Biochemist: The site has a single tryptophan, on a helix beside a set of strands. It belongs to a HicB family antitoxin from a type II toxin-antitoxin system of the Terrabacteria group, and the binder is a nanobody.

The target sequence, possibly just one domain, is: MKTKTREAKTLKDYLKFQYPITLYPEIEGGYTVEIKELPGCITQGETLEEALEMIEDAKTAWITVNLELGNPIPLPSTERKYSGRFVVRLPSTLHQQLAEEAERNGVSLNQMVSTLLAERHGKNSRL

The starting nanobody is: QVQLVESGGGLVQPGGSLRLSCAASGFTLSLFVMSWVRQAPGEGFEWVSSISGGGSTYDGDSAKGRFTTSRDDAKNTLYLQMSNLQPEDTGVYYCATGPMFRERNQLHSWGQGTQVTVSS

In silico complex, binder last:
């Protein structure tokens, strides 16, 4: 029940890992988002919240396909599972926009991002 | 019906160039992130590059400095311009709306692939 062997990791095992994500605002609106540590795991959304949801779905699809093809799946650069801490890598322009919005609302950048993630996750979990 | 058709592969010498095309029908390319991926014989697939709906490009390590992804919206066609090709670039090249979009993507398709062979 504890850890799987390193050779027997499953989709469920990989979905528990926290991979850094990178968001890119698009000129026409919306966001492109990727997981750089999973090469080619890239998607887009019309809003920040949609992009964050879409990248989670893209992560699932990426890992599923690569397991089926027999490709090695990288572990994330962080080693903490479910610590509540992970790294998000942002384009500098998005980083600035979120930091400025956080300041206007009197919260830290981390608090703003955590709130956005919690709100989206709460909507998907409520029934 | 959704269809992707790759073309433009062939045999080139090391240092040569090729332009791959991916003609799409049944959907509009510019509404999706589109990707080039490749597979060498006996190996897994490798992401080459992607282009967003807005036209921004994202390159894998193997593509940086050598390959350019572009799109012609009037022709609904995706391109991969490859330069300074080396034997390790040999493989079948695919365009895709991406193996990364399962549950929220209305389109999920791969082309049939086009063979690129770089002989030393």
């Amino acid at each position: 029940m504890k850890t799987k062997t390193r050779e027997a990791k499953t989709l469920k095992d990989y979905l528990k890992f926290q991979y850094p994500i990178t968001l890119y605002p698009e000129i026409e609106g919306g966001y492109t988002v990727e997981i750089k540590e999973l090469p080619g795991c890239i998607t887009q959304g019309e809003t920040l919240e949609e992009a964050l949801e879409m990248i989670e779905d893209a992560k699932t699809a990426w890992i599923t396909v690569n397991l089926e093809l027999g490709n090695p799946i990288p572990l994330p650069s962080t080693e903490r599972k479910y610590s509540g801490r992970f790294v998000v890598r942002l384009p500098s322009t998005l980083h600035q926009q979120l930091a400025e919005e956080a300041e206007r609302n009197g919260v830290s950048l981390n608090q703003m991002v955590s709130t956005l993630l919690a709100e989206r996750h709460g909507k998907n979990s409520r029934l | 019906q959704v269809q992707l058709v790759e073309s433009g592969g062939g045999l080139v010498q090391p240092g040569g160039s090729l332009r791959l095309s991916c003609a799409a029908s049944g959907f509009t390319l510019s509404l999706f992130v589109m990707s080039w991926v490749r597979q060498a014989p006996g190996e897994g697939f490798e992401w080459v590059s992607s282009i967003s709906g807005g036209g921004s490009t994202y390159d894998g390590d193997s593509a940086k400095g050598r390959f350019t992804t572009s799109r012609d919206d009037a022709k609904n066609t995706l391109y991969l311009q490859m330069s300074n090709l080396q034997p390790e670039d040999t493989g079948v090249y695919y365009c895709a709306t991406g193996p990364m979009f399962r549950e929220r993507n209305q389109l999920h398709s791969w082309g049939q692939g086009t063979q690129v062979t770089v002989s030393s």

Structural biologist: The structures are computed, and every statement about binding is a prediction from a modeled interface rather than a measurement. Numbering runs sequentially along each chain, with no antibody scheme.

At the start, binder Val33 rests against target Ile42, Thr43 and Gln44, while the backbones of binder Leu31 and Gly53 hydrogen-bond to Gln44. Binder Ser56 and Tyr58 hydrogen-bond to target Glu26. Each candidate is compared with the template, meaning the best design so far.

Biochemist: What happens with Ser52Glu in CDR2 and Phe101Thr in CDR3?

Structural biologist: Predicted affinity falls sharply. In the template, Ser52 only grazes target Glu26, Thr32 and Gln44, and Phe101 brushes target Ala61. The candidate has no reliable pose. A new carboxylate near Glu26 could be repelled, but the loss of the aromatic ring may matter too.

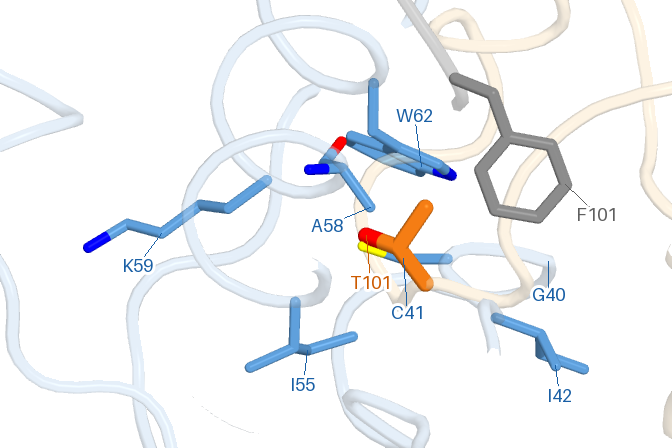
Phe101Thr, laid onto the template's pose near target Ile42, Ala58 and Trp62, with the old side chain gray, the new one orange and target residues blue. These views use one predicted model apiece and draw its polar contacts as dashes; the text counts only contacts that most of the models share.

Biochemist: And Gly98Trp, in CDR3?

Structural biologist: This one is expected to be a stronger binder, and it becomes the template. Gly98 makes no consistent contact. The tryptophan lies against Ala58, Ala61, Trp62 and Val65 on the target helix and hydrogen-bonds to the backbone of target Gly40. An indole suits that spot, since its ring can cover nonpolar surface while its NH reaches a carbonyl. The pose also shifts, so the gain may not be entirely local.

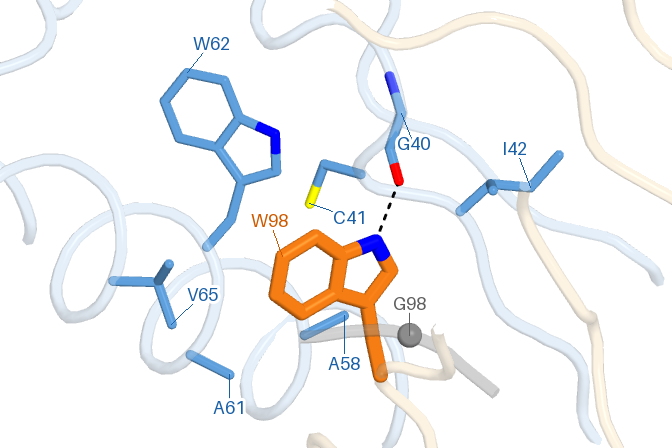
Gly98Trp with target Gly40, Ala58, Ala61, Trp62 and Val65.

Biochemist: What does Ser56Asn do in CDR2?

Structural biologist: Predicted affinity is about the same, so the template stays. Serine and asparagine both hydrogen-bond to target Glu26. An amide can donate to a carboxylate just as a hydroxyl can, which probably makes them interchangeable here.

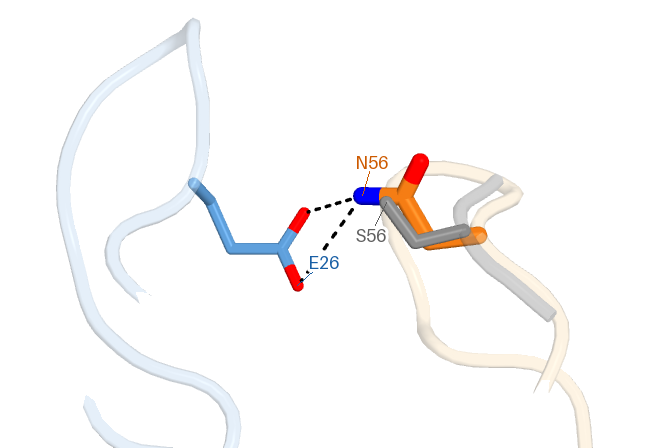
Ser56Asn beside target Glu26.

Biochemist: Suppose CDR2 takes Gly53Asp and Ser56Ile together.

Structural biologist: Predicted affinity decreases, and neither is kept. The backbone hydrogen bond from Gly53 to target Gln44 gives way to a faint contact from the aspartate. Isoleucine has no side-chain donor, so the bond from position 56 to target Glu26 goes too. Either loss could account for the result.

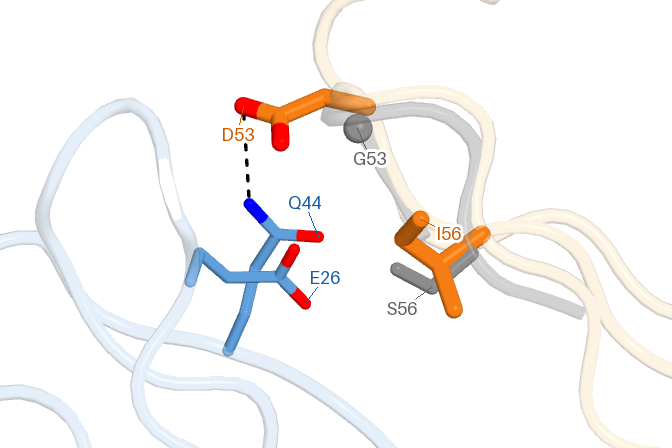
Gly53Asp and Ser56Ile with target Glu26 and Gln44.

Biochemist: How about Val33His, in CDR1?

Structural biologist: The candidate is expected to be a weaker binder, and valine stays. Histidine keeps the contacts with target Ile42, Thr43 and Gln44 and adds Thr32. However, binder Leu31 loses its backbone bond to Gln44, and binder Ser50 loses contact with Ile42. I infer that the rigid, polar ring fits at its neighbors' expense.

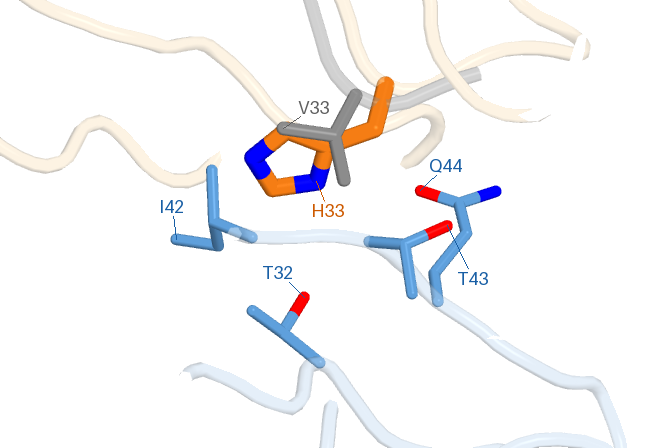
Val33His against target Thr32, Ile42, Thr43 and Gln44.

Biochemist: What about Val33Asn, with Ser50Met in CDR2?

Structural biologist: Predicted affinity drops a long way, and the pair is discarded. Both original residues lean on target Ile42, and with both replaced, no dependable pose emerges. Asparagine may be too polar for that surface, or methionine too long for the space. This candidate cannot tell us which.

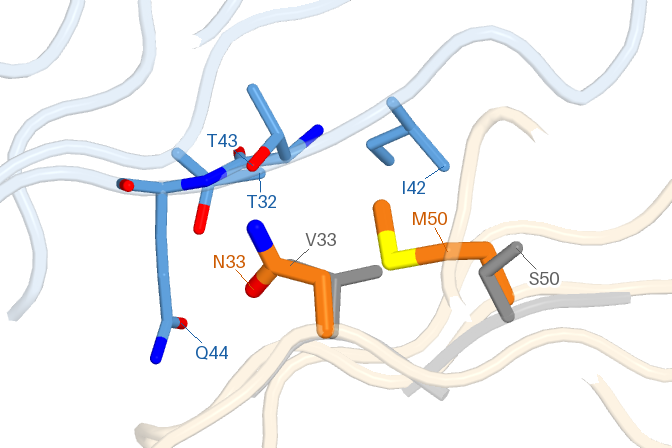
Val33Asn and Ser50Met, laid onto the template's pose near target Thr32, Ile42, Thr43 and Gln44.

Biochemist: And Val33Ser combined with Ser56Asn?

Structural biologist: That is expected to be a much weaker binder, so the template is unchanged. The complex is too uncertain to say what replaces the contacts of Val33 with the target strand or of Ser56 with Glu26. Because Ser56Asn alone is neutral, suspicion falls on Val33Ser. Serine probably offers too little nonpolar surface to cover target Ile42.

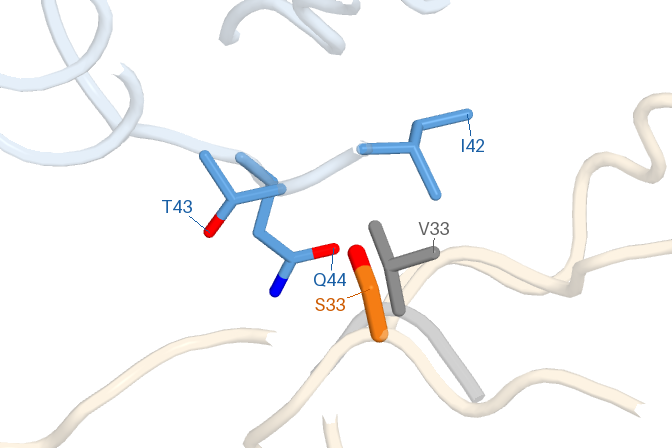
Val33Ser with target Ile42, Thr43 and Gln44.

Biochemist: How does Phe32Gln fare in CDR1?

Structural biologist: Predicted affinity hardly moves, and the substitution is not adopted. Either side chain only skims target Gln44, so the aromatic ring seems to contribute little to the interface.

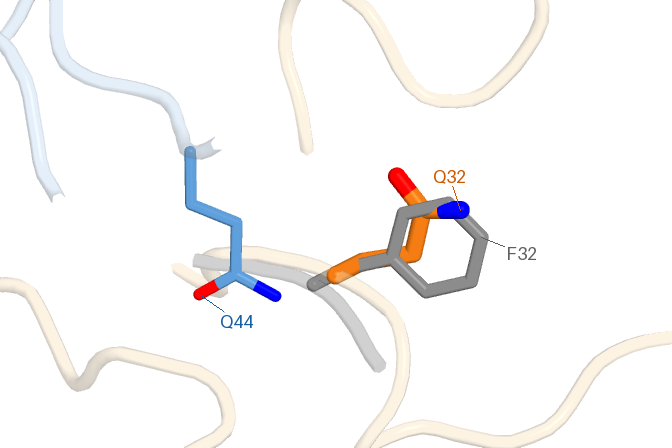
Phe32Gln near target Gln44.

Biochemist: What does Val33Thr give?

Structural biologist: It is expected to bind about as well as the template, which stays. Threonine keeps valine's contacts with target Ile42 and Thr43 and hydrogen-bonds to Gln44, including through the backbone. Elsewhere, binder Arg102 gains a salt bridge with target Asp57. Threonine has valine's branched shape and a methyl group that serine lacks, which may preserve the fit. The added polar contacts bring no net gain, perhaps because polar groups must shed water to form them.

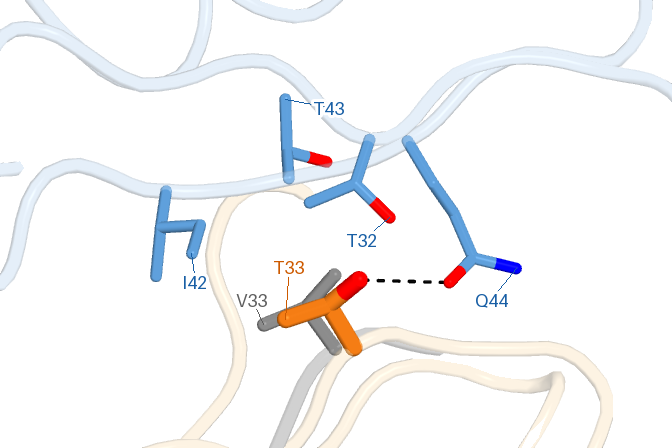
Val33Thr with target Thr32, Ile42, Thr43 and Gln44.

Biochemist: What if CDR2 carries Ser52Phe and Ser56Glu?

Structural biologist: Predicted affinity falls steeply, and both are rejected. In the template, Ser52 sits lightly by target Glu26, Thr32 and Gln44, and Ser56 bonds to Glu26. The candidate cannot be placed with confidence. Phenylalanine may crowd the strands, and glutamate would put a like charge next to Glu26, but both explanations are inferences.

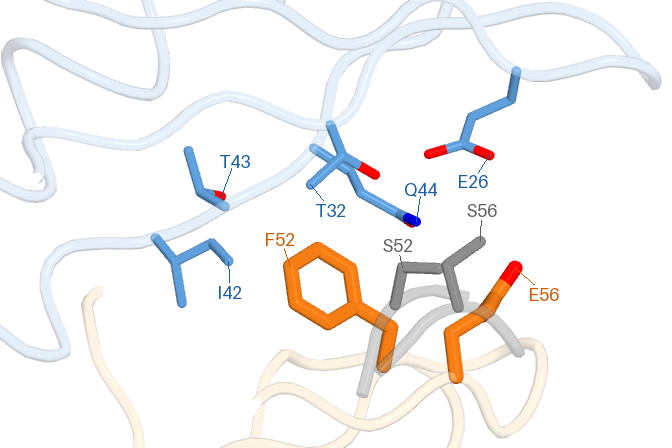
Ser52Phe and Ser56Glu with target Glu26, Thr32 and Gln44.

Biochemist: And Ser50Phe with Ser52Lys, in the same loop?

Structural biologist: A far weaker binder is expected, and the serines stay. Ser50 normally touches target Ile42, with Ser52 close to Glu26, but this candidate yields no trustworthy pose. Lysine might seem a good match for the glutamate. Yet acidic, aromatic and basic replacements at 52 all appear in candidates with large predicted losses, which suggests limited room. Each comes with a second substitution, so that remains tentative.

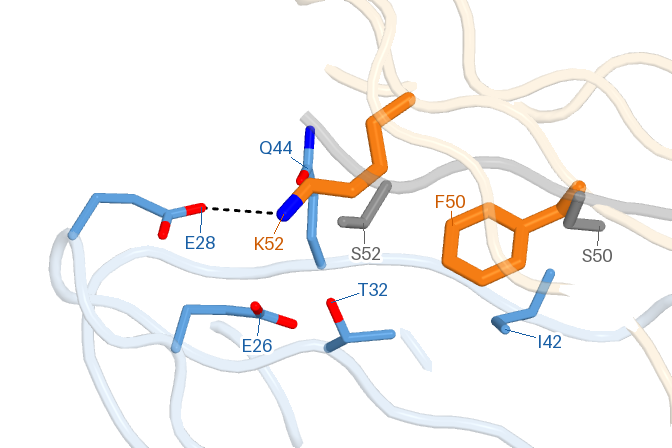
Ser50Phe and Ser52Lys with target Glu26, Glu28, Thr32, Ile42 and Gln44.

Biochemist: What comes of Val33Leu in CDR1 plus Gly54Lys in CDR2?

Structural biologist: Predicted affinity rises, and both join Trp98 in the new template. Leucine keeps valine's contacts with target Ile42, Thr43 and Gln44, using a larger but still aliphatic side chain. Gly54 has no lasting contact in the preceding template, whereas lysine lies along target Glu26 and forms a salt bridge with Glu46. A long, positive side chain suits this acidic patch, though the gain cannot be assigned to either substitution alone.

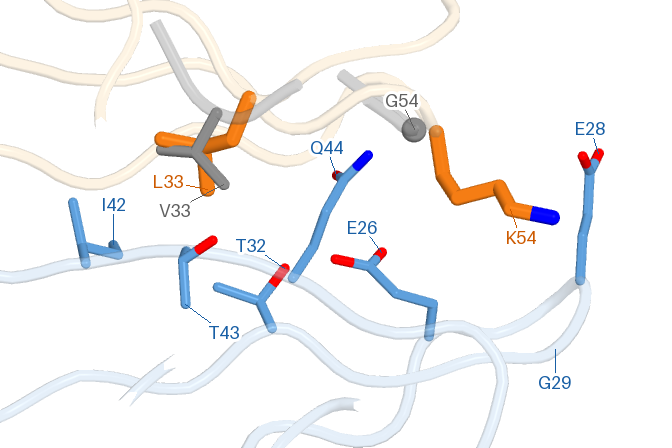
Val33Leu and Gly54Lys with target Glu26, Glu28, Ile42, Thr43 and Gln44.

Biochemist: On that template, what about Ser56Asn with Gln106Pro in CDR3?

Structural biologist: Predicted affinity is essentially unchanged, and neither is carried forward. Asn56 keeps serine's bond to target Glu26, rests against that residue and also bonds to Glu28. Meanwhile, binder Lys54 trades its contact with Glu26 for one with Glu28, so contacts may be redistributed more than strengthened. Position 106 has no regular contact with the target as either residue.

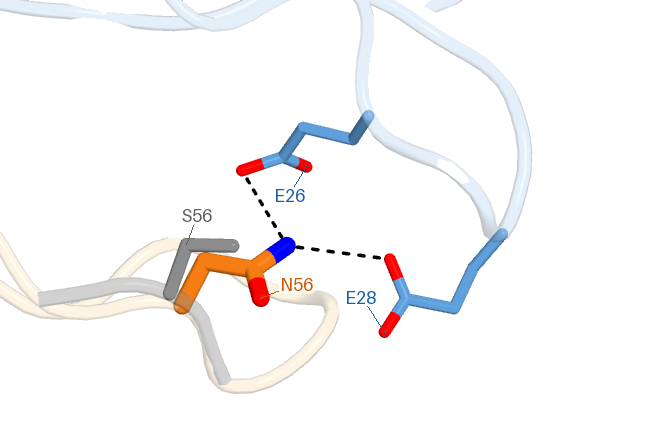
Ser56Asn with target Glu26 and Glu28.

Biochemist: And Pro99Ala with Met100Pro, in CDR3?

Structural biologist: Predicted affinity increases, making this the template. The proline effectively moves along by one position. Pro99 sits against target Met54, which Ala99 only grazes, but Pro100 meets both Met54 and Asp57, where Met100 has no stable contact. Binder Leu33 also gains contact with target Thr32, and framework Phe45 with target Val65. Proline restricts the backbone, so moving it may seat the loop better against the helix. The credit belongs to the pair.

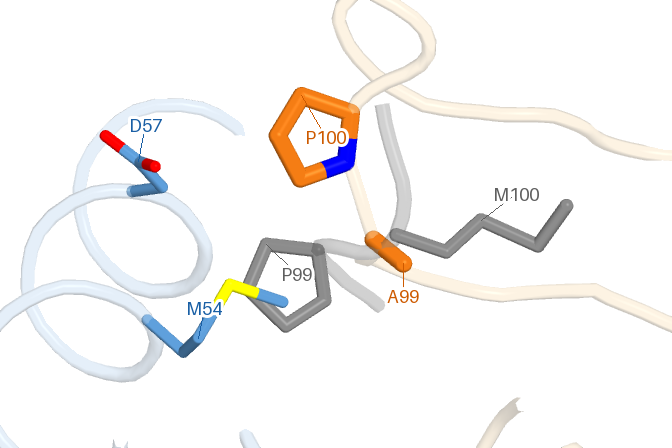
Pro99Ala and Met100Pro near target Met54 and Asp57, with the old binder laid onto the new pose.

Biochemist: What happens with Ser52Ala and Tyr58Phe in CDR2?

Structural biologist: Predicted affinity falls, so the template stands. In this template, both Ser52 and Tyr58 hydrogen-bond to target Glu26, and the substitutions remove those hydroxyls. Phe58 still lies against target Tyr24, Thr32 and Ile42, while Ala52 has only slight contact with Thr32 and Gln44. Binder Leu33, Ser50 and Lys54 also lose contact with Thr32, Ile42 and Glu26, respectively. The bonds to Glu26 probably help hold the surrounding interface in place.

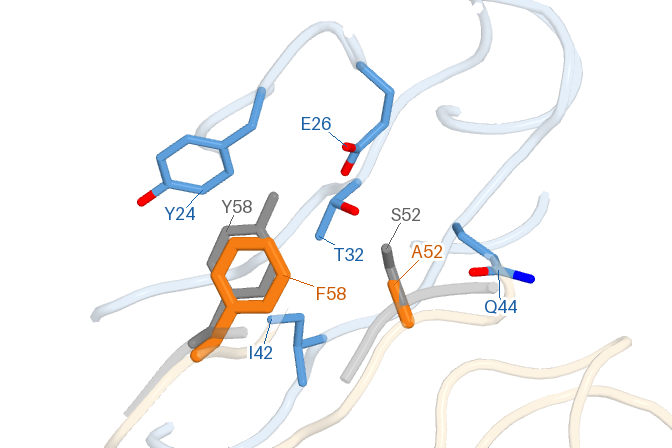
Ser52Ala and Tyr58Phe with target Tyr24, Glu26, Thr32, Ile42 and Gln44.

Biochemist: Which design comes out best overall?

Structural biologist: The one carrying Val33Leu, Gly54Lys, Gly98Trp, Pro99Ala and Met100Pro. It is expected to be a much stronger binder than the starting nanobody, although confidence in its modeled interface is only moderate.

Its sequence is: QVQLVESGGGLVQPGGSLRLSCAASGFTLSLFLMSWVRQAPGEGFEWVSSISGKGSTYDGDSAKGRFTTSRDDAKNTLYLQMSNLQPEDTGVYYCATWAPFRERNQLHSWGQGTQVTVSS

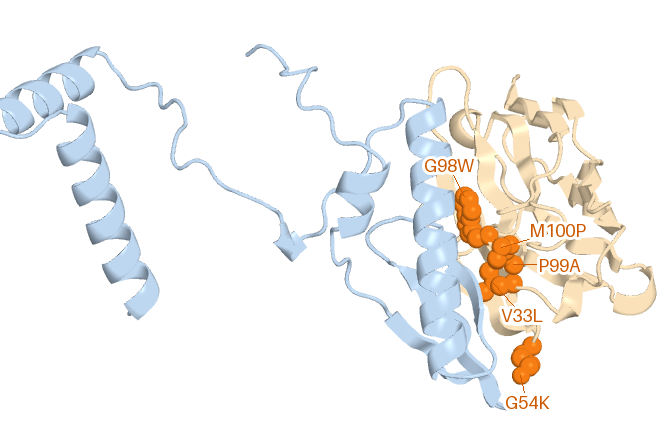
The whole final complex, with the target pale blue, the binder pale orange and the side chains that differ from the start as orange spheres.

Biochemist: So what does this target want from a binder?

Structural biologist: On the helix, the predictions favor tryptophan at binder position 98, covering the patch around target Trp62 and bonding to the Gly40 backbone. They also favor alanine and proline together at 99 and 100. Binder Phe45 and His108 add contact around target Val65, and Arg102 pairs with Asp57.

On the strands, they favor an aliphatic residue at 33 over target Ile42, with threonine tolerated, and intact backbone bonds from binder Leu31 and Gly53 to Gln44. Target Glu26 is best served by neutral donors: serine at 52, serine or asparagine at 56, and tyrosine at 58. Lysine at 54, introduced alongside Leu33, complements target Glu46.

The predictions argue against histidine and probably serine at 33. With less certainty, because those substitutions come in pairs, they also disfavor bulky side chains at 50 and 52, acidic ones at 52, 53 and 56, and removing the donors around target Glu26.